# Mutating a minibinder against an Alistipes META domain

The target was a META domain-containing protein from Alistipes onderdonkii.

Target sequence: MSSADAPAASRGTSLPLVGTQWYLREMGGKTREMLGADSAAFTLVLSDSANLVAGSGAGNRFFGEYRCDLNMLSIRVQGRTQMFCPRLDSEDRYLRMLDSVKSYCIHADTLRLYDCHDREFAVFIGR

Starting minibinder: MSIEVKKIDEESFLVRDKDGKIKLYNEEGNIIVEYLSKDPDESLIEALKKILPSLEFMAENDEEMKEVAEAVKKALEYVEKQ

Predicted starting complex, target first:
Amino acid sequence: MSSADAPAASRGTSLPLVGTQWYLREMGGKTREMLGADSAAFTLVLSDSANLVAGSGAGNRFFGEYRCDLNMLSIRVQGRTQMFCPRLDSEDRYLRMLDSVKSYCIHADTLRLYDCHDREFAVFIGR
Amino acid sequence: MSIEVKKIDEESFLVRDKDGKIKLYNEEGNIIVEYLSKDPDESLIEALKKILPSLEFMAENDEEMKEVAEAVKKALEYVEKQ
């Protein structure tokens, strides 16, 4: 199906927070490329089944729980796989960033995360 | 701080390290998964029960995570039989 029909539908509709596969675009003023990971790294998906969150860091899979109410969002990363990861420092920053989220907003395919001071610190693109 | 080790079978073990983190090792001595709890008083059984639903969620669409979920299920079954 051509994407030409999708633009009209996406103009007034934002992707849902839950169920969407989110891919990090930038975090703390650094793009995903500057953090040194491939295009499939630094992902996030939320499930309404038992309020679970999962995704990938720089080389490991992570999992945890979330709570969400209106624009409020909190995430608790509970665990991860343990594989050798050349960019473990970036992965640790990503997981700590997820633990610090307090709120979010979504416009079209773009998810923005904010800290407790309402400062945007991460941007994701949904697919 | 003392390290707690619980052998699951001849080739796999659960380890609580000096920081209180719980790790499951496979037969080759590699860590399969790490539980990042900040509660050092949480039991091994409680920790395994807590992470298993998350692993099963990931396993629905991830073959590697199916193996991890299976390993955690076996570890939980073993620990609960004791």

All structures and binding changes described here were predicted by computer, not measured.

## 1. V33W+I51Y

The binder's Val33, on its fourth strand, and Ile51, on its first helix, both packed against target Phe63. Mutating them reduced predicted binding, and no reliable complex emerged. Two large aromatics may have overcrowded the space around Phe63.

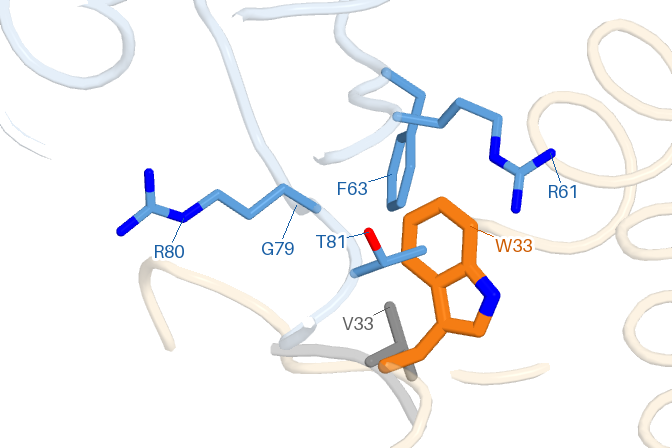
V33W near target Arg61, Phe63 and Thr81, with the old side chain gray, the new one orange and target residues blue. Here and below, any dashes link polar atoms that lie close in one sampled model; the text counts only contacts that most of the models share.

## 2. E34R+L55I

Binder Glu34 formed a salt bridge and a backbone hydrogen bond with target Arg80 and also hydrogen-bonded to Gln82, while helical Leu55 touched target Phe63. The variant underperformed in silico. Its placement was uncertain, but repulsion from Arg80 or a poorer fit of branched isoleucine could have been responsible.

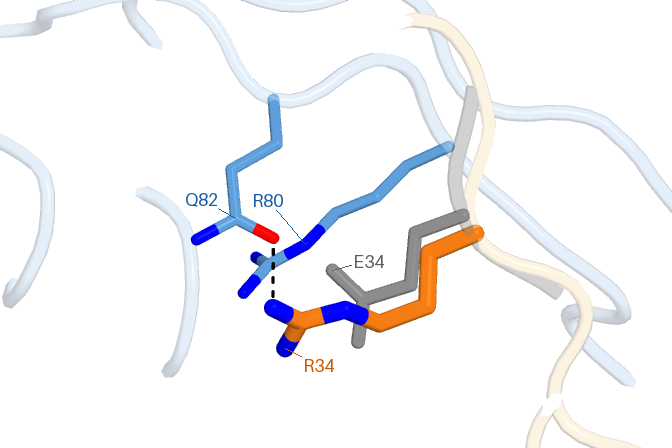
E34R beside target Arg80 and Gln82.

## 3. E34K+L55D

The same binder residues, facing target Arg80 and Phe63, became lysine and aspartate. Predicted binding was greatly reduced, with no dependable docking. Besides reversing the charge at 34, this variant probably paid for burying a carboxylate among nonpolar groups.

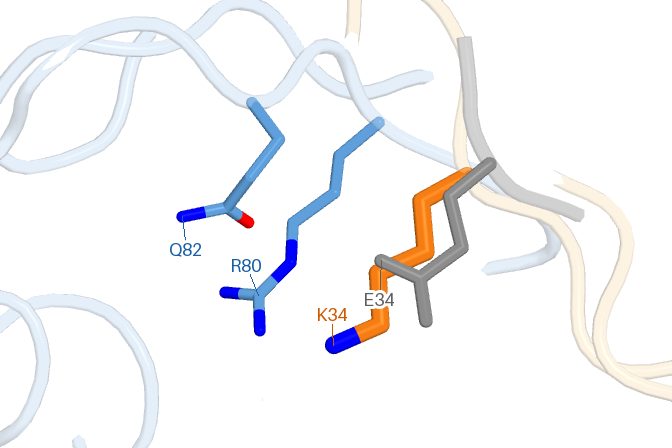
E34K beside target Arg80 and Gln82.

## 4. I32L+F57W

Binder Ile32 grazed target Thr81 and Gln82, while Phe57, on the first helix, lay against target Val45, Ser47, Leu52 and Ala54. The modelled interaction got stronger, and this variant became the current lead. Leu32 remained peripheral, whereas Trp57 additionally reached target Leu46 and Val53. The broader indole ring probably covered this largely hydrophobic patch better, although the mutations were not separated.

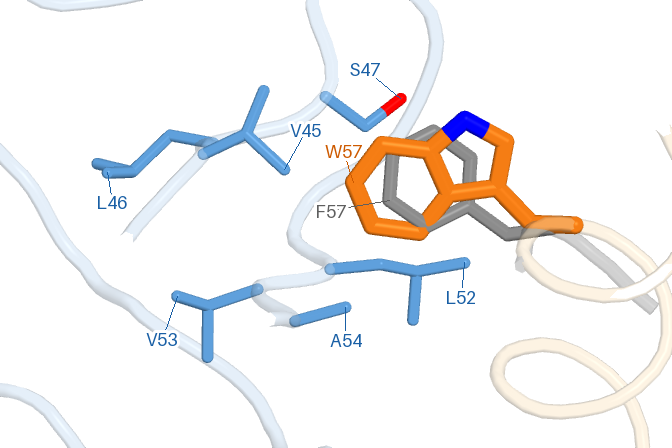
F57W against target Val45, Leu46, Ser47, Leu52, Val53 and Ala54.

## 5. D62Q

Asp62, in a binder loop, formed a salt bridge with target Arg61. With glutamine there, predicted binding was unchanged, and Asp62 stayed. Gln62 hydrogen-bonded to and packed on Arg61, suggesting that a neutral polar partner could suffice.

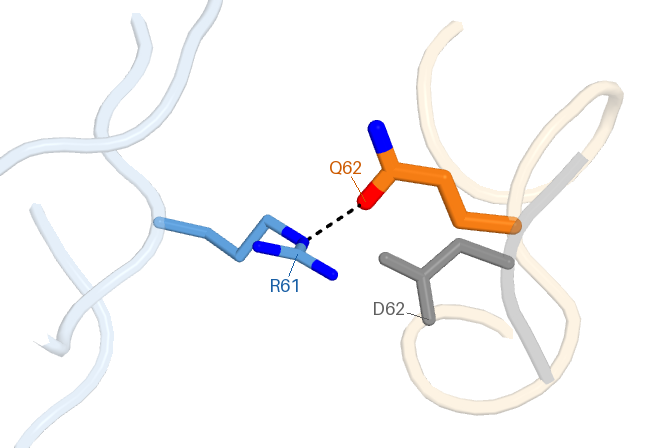
D62Q beside target Arg61.

## 6. I51V+M58Y

On the binder's first helix, Ile51 touched target Phe63, and Met58 lay across target Ala54, Arg61 and Phe63. The variant was expected to be a weaker binder than the current lead. Val51 kept Phe63 and added Gln78. Tyr58 hydrogen-bonded to target Ser56 and the Gly55 backbone but left Phe63, so the new bonds may not have repaid the loss of methionine's flexible packing.

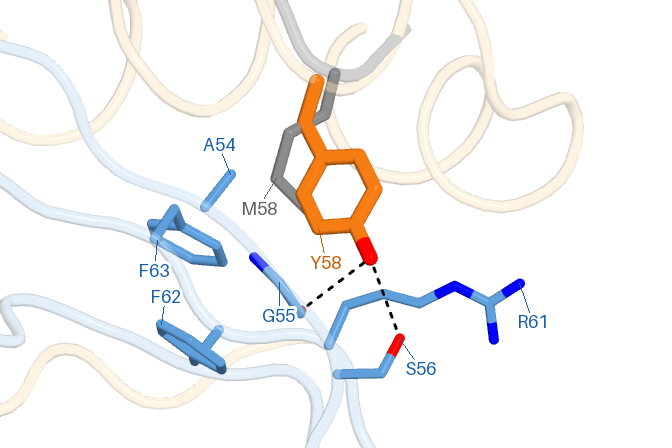
M58Y near target Ala54, Gly55, Ser56, Arg61 and Phe63.

## 7. L36K+W57F

Binder Leu36 made a backbone hydrogen bond with target Gln78 and packed on Gln78 and Gly79, while Trp57 covered the patch around target Leu52. Predicted binding was reduced. Lys36 kept only the backbone bond, and Phe57 gave up target Leu46 and Val53. Either loss of packing could have contributed.

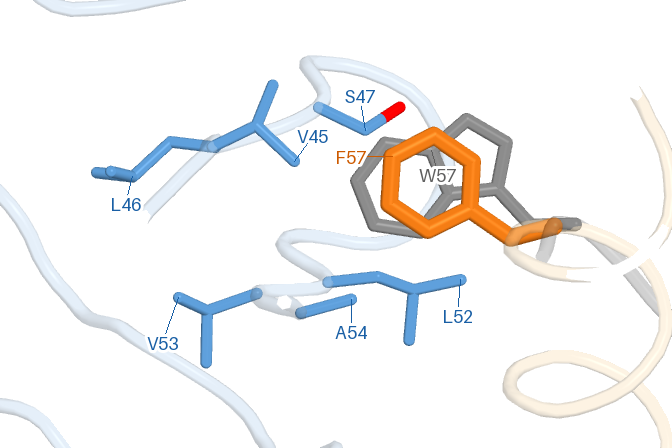
W57F against target Val45, Leu46, Ser47, Leu52, Val53 and Ala54.

## 8. I31Y+E34H

Ile31, in a binder loop, rested on target Gln82, and Glu34 engaged both Gln82 and Arg80. The variant performed comparably in silico and was not adopted. His34 lost the salt bridge and the Gln82 contacts but kept its backbone bond to Arg80. Binder Tyr31 and the Leu32 backbone gained hydrogen bonds to Gln82, perhaps compensating.

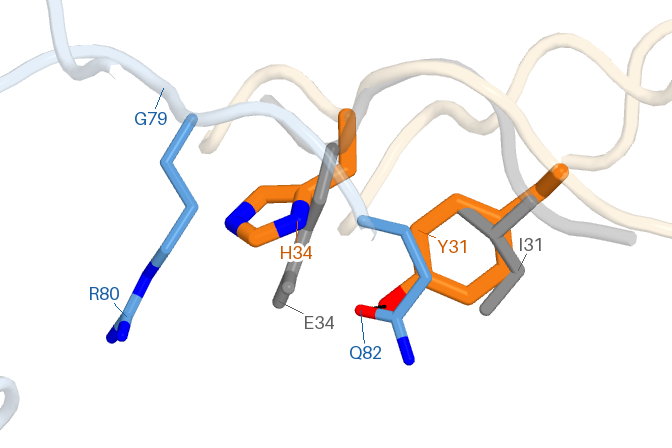
I31Y and E34H near target Gly79, Arg80 and Gln82.

## 9. L55R+W57F

Binder Leu55 packed on target Phe63, and Trp57 spanned the patch around target Leu52. The modelled interaction got much weaker, and no trustworthy complex was obtained. The smaller ring at 57 may have contributed, but the drop exceeded that of variant 7, hinting that a charge at 55 was again poorly tolerated.

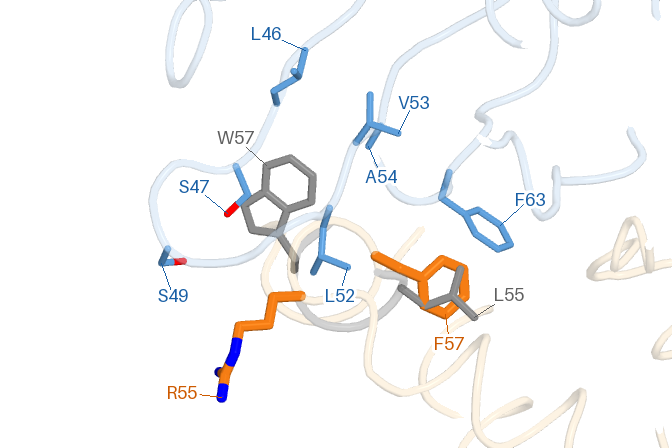
L55R and W57F, overlaid on the earlier design's pose, near target Leu52, Ala54 and Phe63.

## 10. K38E+P53K

Lys38, in a binder loop, had no consistent target contact, and Pro53, in the first helix, only brushed target Leu52. This variant outperformed the current lead in silico and replaced it. Glu38 formed a salt bridge with target Arg76 and Lys53 packed on Leu52, although binder Leu36 lost its side-chain packing. Charge complementarity, the added packing or a more regular helix without proline could each have helped.

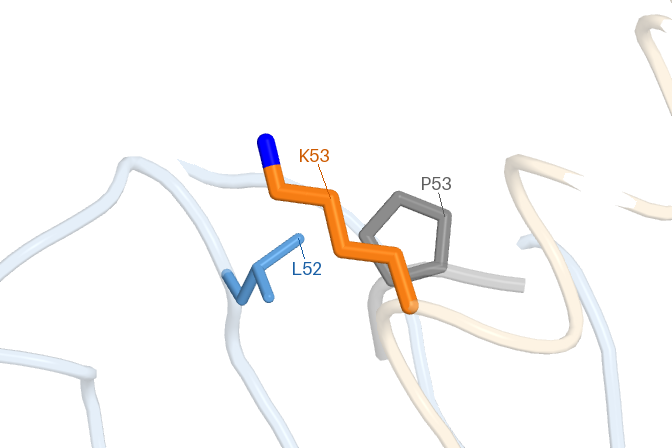
P53K beside target Leu52.

## 11. I31T

Binder Ile31 packed on target Gln82. Threonine left predicted binding unchanged, and isoleucine was retained. Thr31 made the same contact, so this polar neighbor apparently did not require a strongly hydrophobic partner.

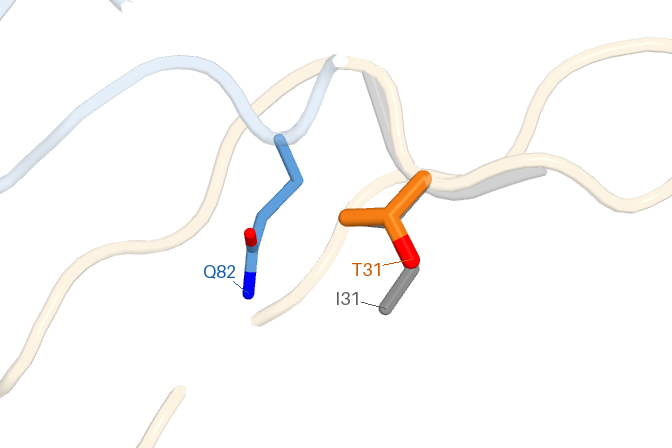
I31T beside target Gln82.

## 12. Y35K

In the current lead, Tyr35 on the binder's fourth strand packed against target Phe63 and Gln78. The lysine variant was expected to bind more weakly. Lys35 lost Phe63 and only skimmed Gln78 and Gly79, suggesting that a slender, charged chain could not replace the ring's flat surface.

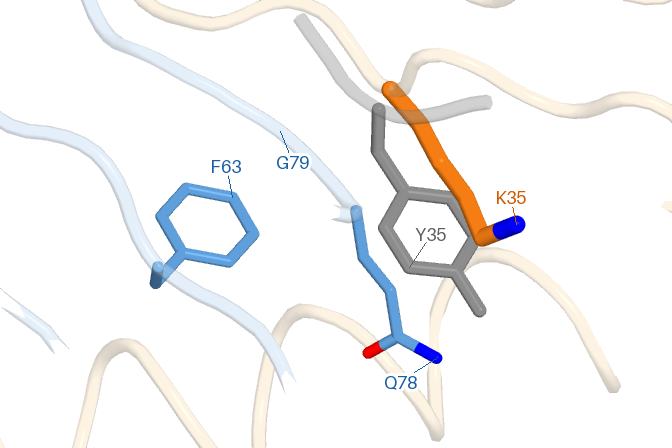
Y35K near target Phe63, Gln78 and Gly79.

## 13. W57S

Binder Trp57 covered target Val45 to Ser47 and Leu52 to Ala54. With serine in its place, predicted binding was sharply reduced. Ser57 made no lasting contact, presumably being too small to reach the patch. This single mutation isolated the importance of the large side chain at 57.

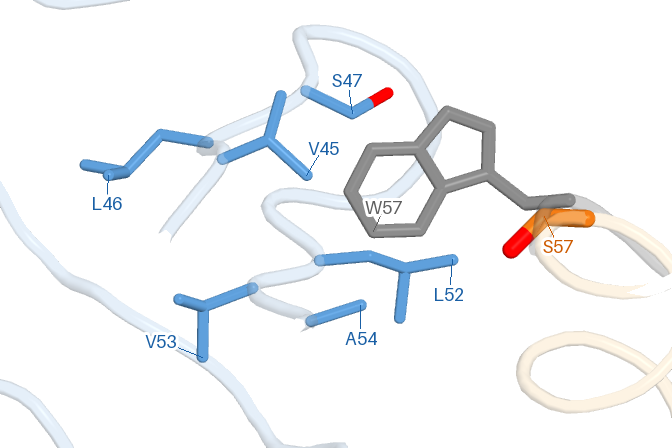
W57S near target Val45, Leu46, Ser47, Leu52, Val53 and Ala54.

## 14. K6Y

Lys6, on the binder's first strand, had no regular contact with the target. Tyrosine improved predicted binding, and the variant became the current lead. Tyr6 did not engage the target either, so the contacts offered no explanation. An effect on the binder's own fold was possible, since tyrosine suits β-strands.

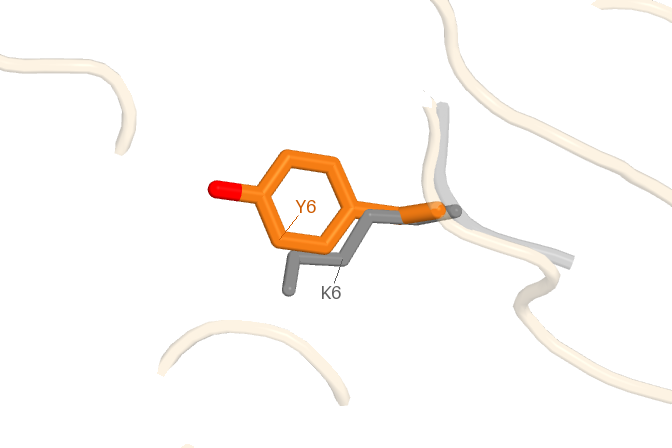
K6Y, with no target residue close enough to draw.

## 15. S54Q+M58F

On the binder's first helix, Ser54 touched target Phe63, and Met58 touched target Ala54, Arg61 and Phe63. The modelled interaction got weaker. Gln54 added packing on target Leu52 and Gly64 and a hydrogen bond to Gln78, but Phe58 traded Phe63 for Gly55, as tyrosine had. A rigid ring may have fitted poorly at 58, though neither aromatic was tested alone.

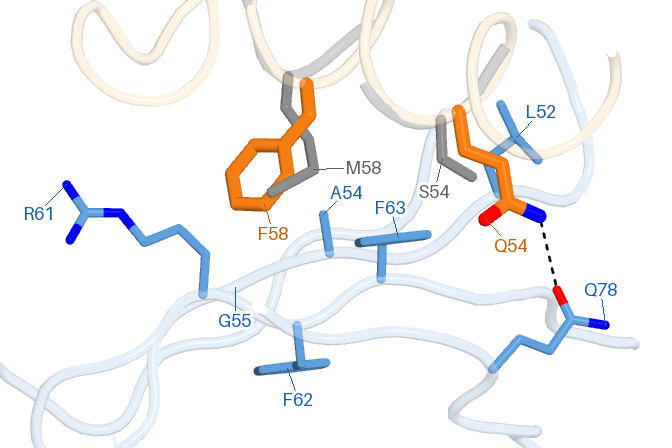
S54Q and M58F near target Leu52, Ala54, Gly55, Arg61, Phe63 and Gln78.

## 16. E67P

Glu67, in the binder's second helix, made no persistent target contact. Predicted binding was unchanged with proline, and the current lead stood. Pro67 also stayed off the target, and any helix distortion apparently spared the interface.

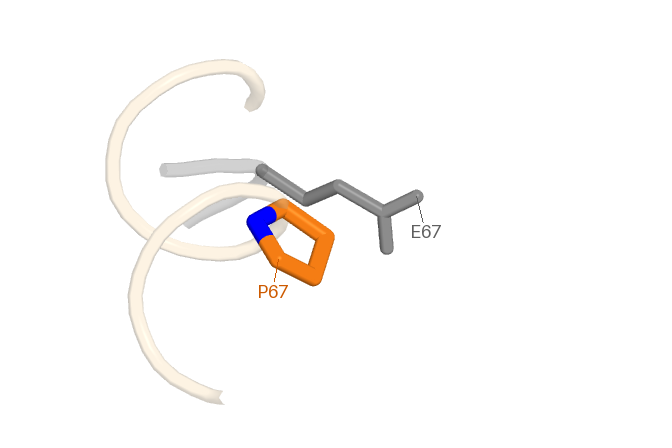
E67P, with no target residue close enough to draw.

## 17. E56R+K81S

Binder Glu56 and Lys81, on the first and second helices, both lacked stable target contacts. The variant matched the current lead in silico and was set aside. Neither replacement engaged the target, which probably explained their lack of effect.

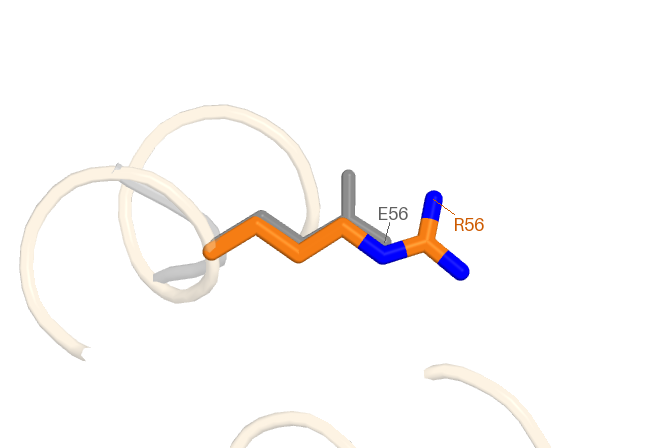
E56R, with no target residue close enough to draw.

## 18. L36E+D62E

Binder Leu36 by now held target Gln78 only through its backbone, and Asp62 paired with target Arg61. The modelled interaction stayed about as strong, and neither mutation was kept. Glu36 preserved the backbone bond and Glu62 the salt bridge, so the relevant chemistry appeared intact.

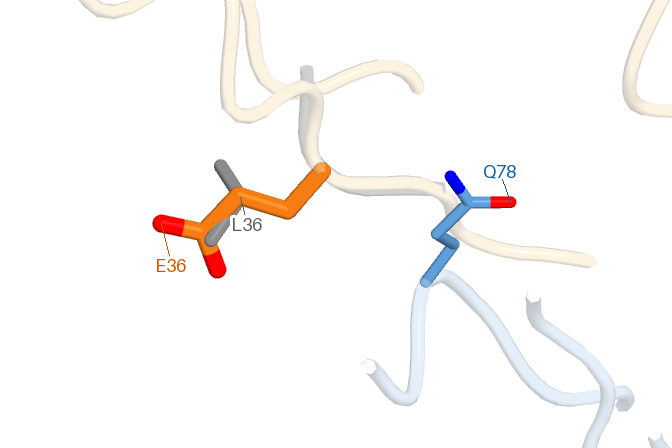
L36E beside target Gln78.

## The final design and what the target favors

Variant 14 was the best overall. It carried K6Y+I32L+K38E+P53K+F57W and was expected to be a much stronger binder than the starting design, with a confidently modelled interface.

Final sequence: MSIEVYKIDEESFLVRDKDGKIKLYNEEGNILVEYLSEDPDESLIEALKKILKSLEWMAENDEEMKEVAEAVKKALEYVEKQ

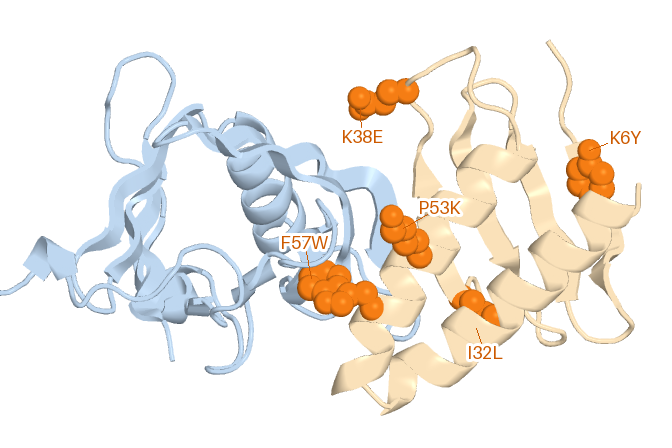
The whole final complex, with the target pale blue, the binder pale orange and side chains differing from the start as orange spheres.

The predictions favor two hydrophobic contact regions. One is a large aromatic at binder position 57, preferably tryptophan, over the patch around target Val45, Leu52 and Ala54. The other surrounds target Phe63 with aliphatic Val33, Ile51, Leu55 and Met58, alongside small Ser54, with aromatic Tyr35 nearby on target Gln78.

Alongside these, the modelled binder pairs its strand backbone at 34 and 36 with target Arg80 and Gln78. Acidic residues at binder positions 34, 38 and 62 complement target Arg80, Arg76 and Arg61, although Gln62, and His34 together with Tyr31, were tolerated. Lys53 on target Leu52 and the unexplained Tyr6 complete the preferred design.

The predictions argue most directly against serine at 57 and lysine at 35. Evidence from paired mutations also discourages charge at 55, arginine or lysine at 34, and aromatic rings at 33, 51 and 58.